Editing a nanobody against ribosomal protein bL27

The target was bL27, a protein of the large ribosomal subunit, from Leptospira biflexa serovar Patoc. The site comprised short stretches of strand and the loops beside them.

Target sequence: MATKKGGGSTKNGRDSVSKRLGVKVYGGQQAIAGNIIVRQRGTEYKPGKNVGIGRDHTLYALVDGIVTFEHVTKERQQISVYPKV

Starting nanobody: EVQLVESGGGLVQPGGSLTLSCAASGFTFRLAYMAWYRQAPGKKRELVAGISPDGITVYMDSVKGRFTISRDNAKNSVYLQMNSLRAEDTAVYYCAATQNTGRLKRYWGQGTLVTVSS

Folding the sequences together gives this model.
């Protein structure tokens, strides 16, 4: 009768999977300008050199280069992109 | 399919100005990172300026203060205002787009030639 309960197994994980939070480009890997580097809910990672932050706190490369995770403090990191030479 | 069409290139004297335009279609423009690249003969293609969906800009050092990138989401267009042009700015300029959803998908226009010469 009602198939809305098939939605009962709706796995709130689908929403999480659709967002797919987490690091998308690891340190040492190459990114091109506009690539998403990390999806996050808050500002766990801060934008460093050549990295922008979107309205949803997504960090993305502003230039082509090598993604580098850098400590700002002992407990806080930023992500920078340095052009490859 | 994605199309990027540049216009506005030409011959200009040192110290002059040009405005490049890039009309885009085939993707959700307001969500894309847009950029201008250039390539001089014998050199690698290099980023000149970029602009995020949220309006965050980046410029190569040699063009800061002289070039301004902007976007008009209503017209699906990105612009590069080039002032105080120098001979070393001579290159083919390319519009580029990176969609917010693809890690390595970058689309290129055909390029427009800018020549800065006396």

All structures and binding changes described here are computational predictions rather than experimental observations. Residues are numbered sequentially along each chain, not by an antibody scheme.

Initially, binder Y33 in CDR1 lay against target A33, G34 and L62 and hydrogen-bonded to the L62 backbone. Binder L47 and V58 covered target V63, CDR2 reached target R55 and Y60, and CDR3 ran along the target loop from I32 to I36. Each trial was built on, and compared with, the best design so far, called the parent sequence. Edits always refer to the binder.

Trial 1 introduced S52Y+T98L, and the predicted effect was strongly negative. Binder S52 had hydrogen-bonded to target Y60, and binder T98 to the backbone of target A33. The variant could not be placed reliably, so its contacts were unknown. Bulky replacements may have crowded sites suited to small hydroxyl groups.

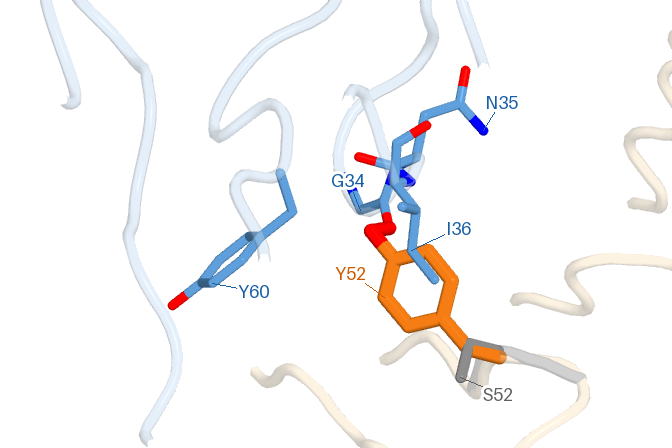
S52Y near target G34, N35, I36 and Y60, with the old binder laid onto the new pose and, as in all close-ups, the old side chain gray, the new one orange and target residues blue. In every panel, a dashed line is a polar contact in that particular model; the discussion ignores those that don't recur across predictions.

Trial 2, D54E+L104P, improved predicted binding and became the parent sequence. Binder D54 had formed a salt bridge with target R55. Glutamate, one carbon longer, instead rested against target G54 and hydrogen-bonded to target Y60. Binder position 104 only grazed the target before and after, making the glutamate a plausible but unproven source of the gain.

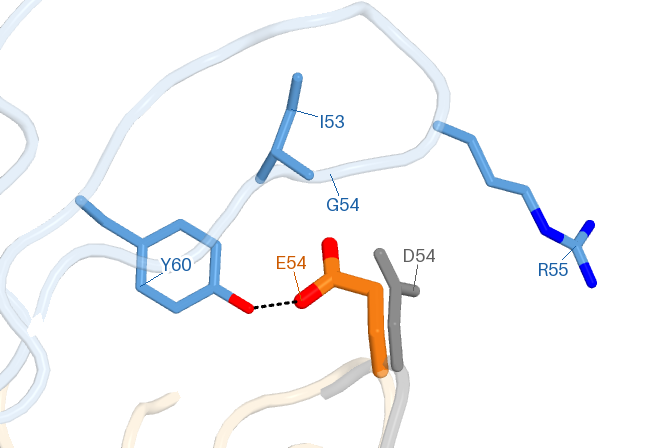
D54E with target I53, G54, R55 and Y60.

In trial 3, E54Q+N100S, predicted affinity was lower. Binder Q54 kept the hydrogen bond to target Y60, but binder S100 lacked the asparagine's bond to the target G34 backbone, perhaps because serine was too short. Binder Y33 and T98 also lost some packing.

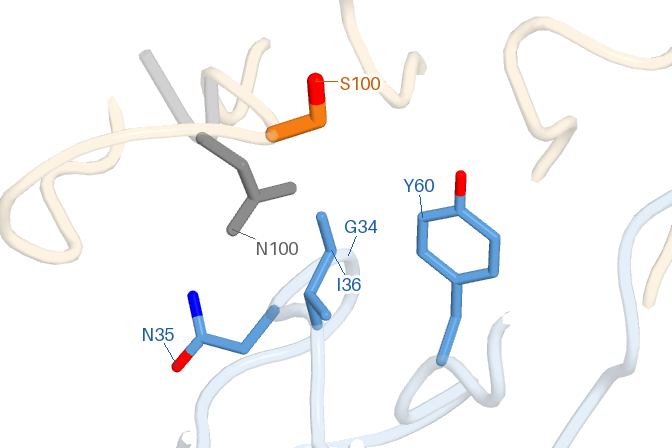
N100S with target G34, N35, I36 and Y60.

Trial 4, Y33N+N100F, was expected to give a much weaker binder. It removed both the ring lying against target A33, G34 and L62 and the amide bonded to target G34. No dependable binding arrangement emerged, and the two effects could not be separated.

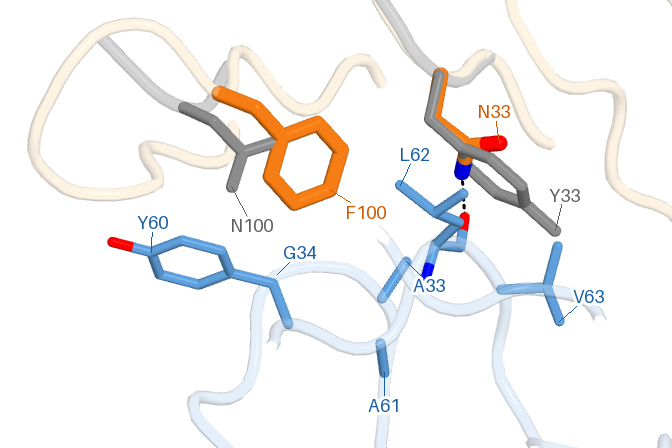
Y33N+N100F near target A33, G34, Y60, A61, L62 and V63, with the old binder overlaid on the new pose.

With Y33I+E54S in trial 5, predicted binding was reduced. Binder I33 touched target Y60 and L62 but lost the tyrosine's backbone hydrogen bond and its contact with target A33 and G34. Binder S54 no longer bonded to target Y60, and binder T98 lost its hold on target I32 and A33. Some new packing around target Y60 apparently did not compensate.

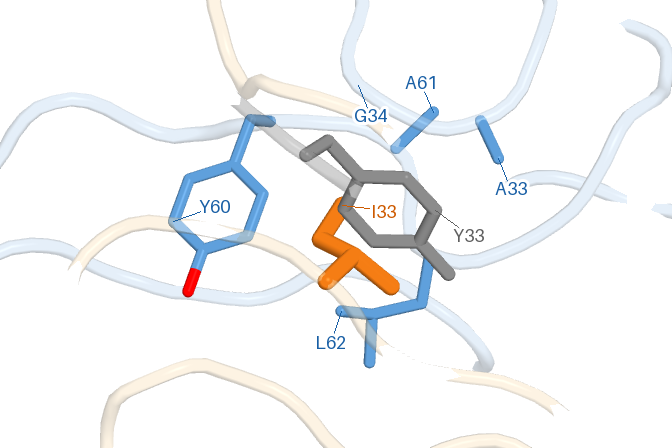
Y33I with target A33, G34, Y60, A61 and L62.

Trial 6 made P104A+K105T, and predicted affinity was higher. Where the proline had only brushed target N35, binder A104 settled against target I32 and N35. Binder T105 made marginal contact with target I32, whereas the lysine had had no steady partner. A small residue free of proline's backbone constraint may have let CDR3 sit closer, though neither edit was tested alone. Both entered the parent sequence.

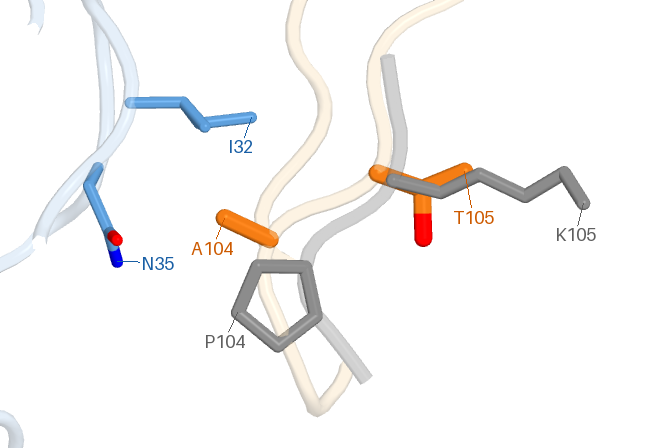
P104A+K105T with target I32 and N35.

Trial 7, Y33V alone, was predicted to impair binding severely. The variant had no trustworthy placement on the target. Valine probably could not span target A33, G34 and L62 as the ring had, and it had no hydroxyl to offer the target backbone.

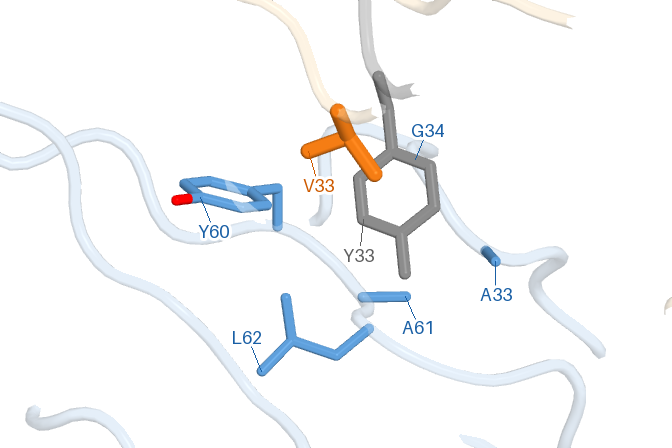
Y33V with target A33, G34, Y60, A61 and L62.

Trial 8, I56M, left predicted binding essentially unchanged. Methionine preserved the isoleucine's contact with target L62 and also reached target G52. Either hydrophobic side chain seemed adequate, and the parent sequence kept I56.

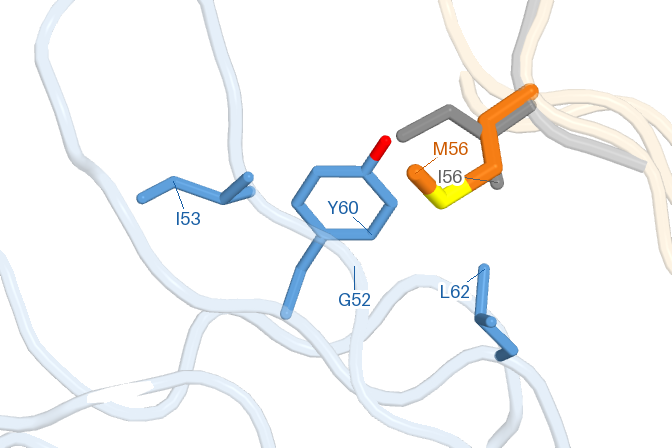
I56M with target G52, I53, Y60 and L62.

For I56T+A104P in trial 9, predicted affinity was much lower. The smaller, more polar binder T56 lost the packing against target L62, and binder P104 lost that against target I32. Binder Y33 also gave up its backbone hydrogen bond, suggesting a wider shift. Proline had occupied position 104 in an earlier parent sequence, so it may not account for the whole drop.

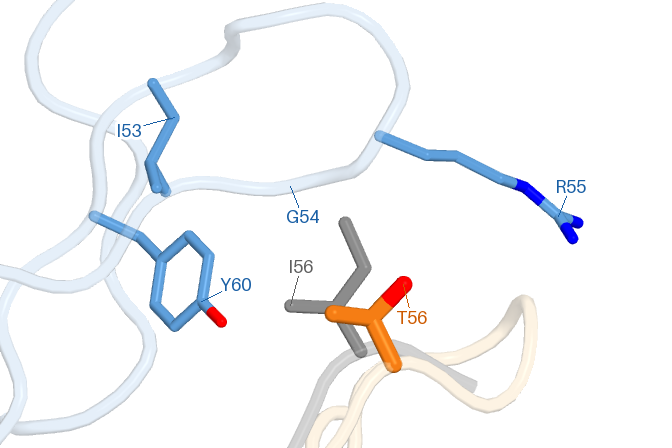
I56T near target I53, G54, R55 and Y60, with the old binder overlaid on the new pose.

Trial 10 tested A32S, and the predicted effect was about neutral. Neither alanine nor serine at this binder position engaged the target steadily. New contacts elsewhere, including a hydrogen bond from binder Y37 to target D64, brought no clear benefit, and the edit was not kept.

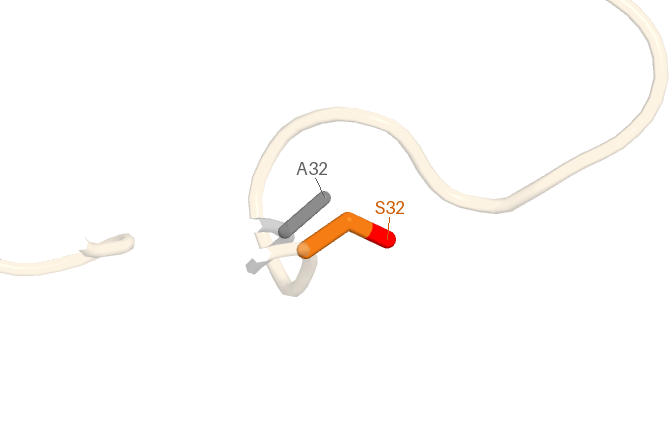
A32S, with no target residue close enough to be drawn.

In trial 11, N100P+A104L greatly reduced predicted binding. In the parent sequence, binder N100 hydrogen-bonded to the backbones of target G34 and I36. Proline, which has no hydrogen-bond donor, lost these bonds. Binder L104 merely skimmed target I32, so the larger side chain made less contact than alanine had.

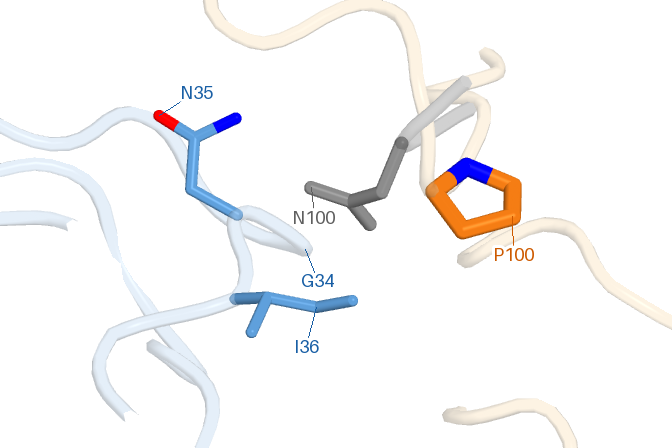
N100P with target G34, N35 and I36.

Trial 12, Y33L+N100L, gave about the same predicted affinity and was not carried forward. Binder L33 lay against target A33 and L62, and binder L100 against target G34 and Y60. Both positions lost their hydrogen bonds, but the backbone of binder T101 now paired with that of target G34 and I36. This substitute pairing may have offset the losses.

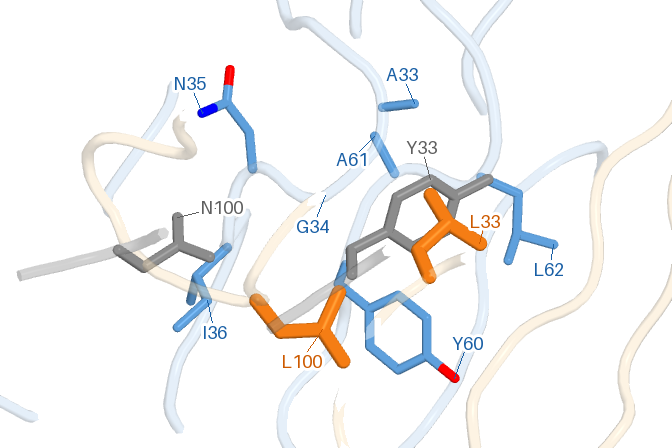
Y33L+N100L with target A33, G34, N35, I36, Y60, A61 and L62.

Trial 13 brought G102D+T105Y, with a strongly negative predicted effect. Binder G102 and T105 had made little or no contact, and the variant's position was uncertain, so contacts did not explain the result. Losing glycine's flexibility or adding bulk might have altered the shape of CDR3.

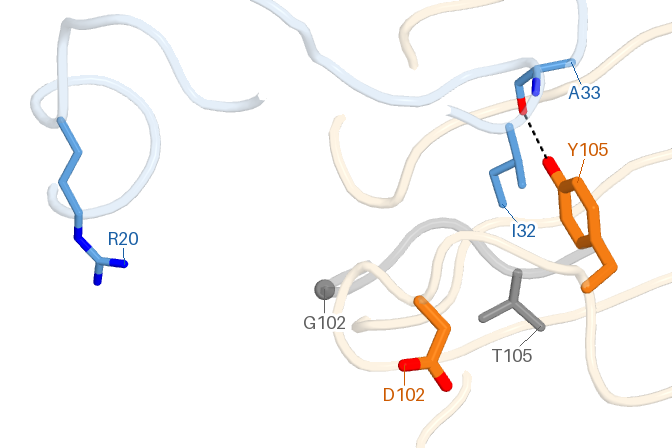
G102D+T105Y with target R20, I32 and A33.

The trial 14 variant, Y33M+E54H, was expected to be a far weaker binder. Binder M33 retained the tyrosine's packing partners but not its hydrogen bond, and binder H54 made only glancing contacts, with no bond to target Y60. Binder N100 lost its backbone bonds too. Packing apparently could not cover these combined polar losses.

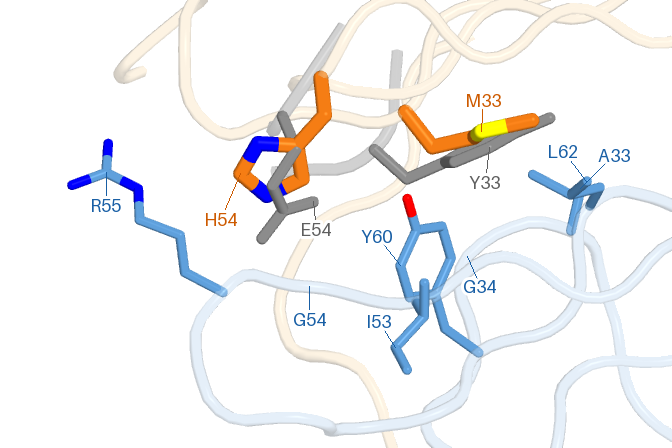
Y33M+E54H with target A33, G34, I53, G54, R55, Y60 and L62.

Trial 15, Q99V, was predicted to improve binding and joined the parent sequence. Neither residue contacted the target steadily, but binder Y37 gained packing and a hydrogen bond with target D64, and binder E54 gained packing against target Y60. The branched valine may have steadied CDR3 between binder T98 and N100. Similar contacts had appeared without benefit in trial 10, so they did not fully explain the gain.

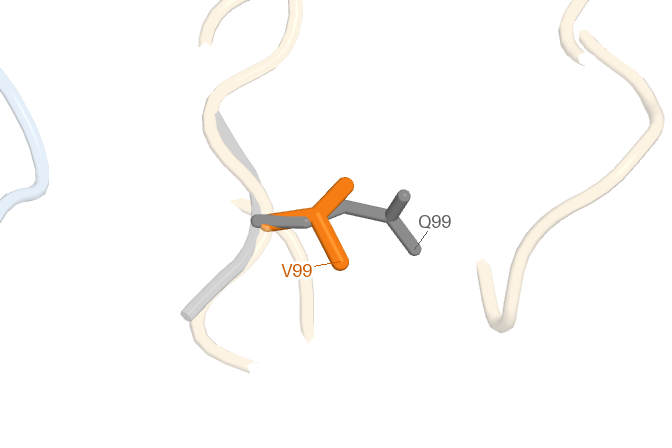
Q99V, with no target residue close enough to be drawn.

In trial 16, I56N+R106Y, predicted binding was sharply reduced. The edits removed a hydrophobic partner for target L62 and the arginine that had lain against target I32 and formed a salt bridge with target D64. Either loss could have mattered, and no reliable complex was predicted.

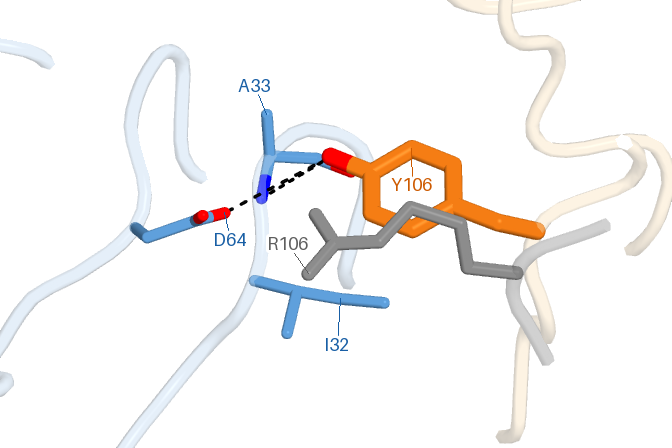
R106Y with target I32, A33 and D64.

The best design came from trial 15. It differed from the start by D54E+Q99V+L104A+K105T, had a confidently modelled interface, and was expected to be a much stronger binder.

Final sequence: EVQLVESGGGLVQPGGSLTLSCAASGFTFRLAYMAWYRQAPGKKRELVAGISPEGITVYMDSVKGRFTISRDNAKNSVYLQMNSLRAEDTAVYYCAATVNTGRATRYWGQGTLVTVSS

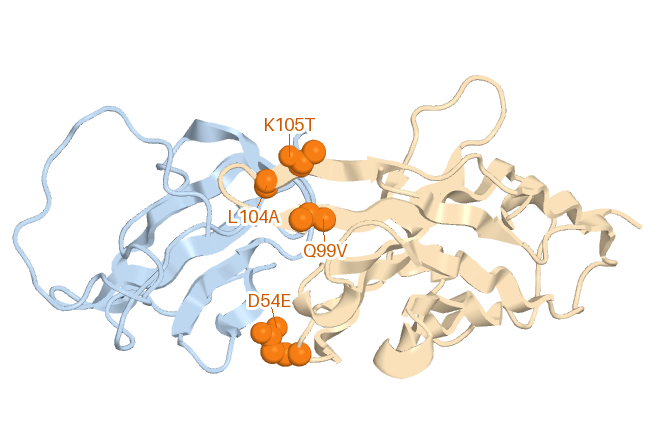
The final complex, with the target pale blue, the binder pale orange and side chains that differ from the start as orange spheres.

Overall, the predictions favored a binder that covered the hydrophobic target residues I32, L62 and V63 while hydrogen-bonding to exposed loop backbone. Tyrosine at binder position 33 combined packing with such a bond, and leucine was tolerated there in the company of N100L. Binder L47, V58 and an isoleucine or methionine at 56 supplied hydrophobic cover. Binder T98 and N100 bonded to the target backbone, binder S52 and E54 to target Y60, and binder Y37 and the positively charged R106 to target D64. Within CDR3, the predictions also favored valine at 99 and a small alanine at 104 paired with threonine at 105.

They disfavored valine at binder position 33. With less certainty, because the edits came in pairs, they also argued against bulk at 52 and 98, serine or histidine at 54, small polar residues at 56, proline at 100, G102D+T105Y, and losing the charge at 106. Designs that gave up hydrogen bonds to the target backbone without gaining others generally had lower predicted affinity.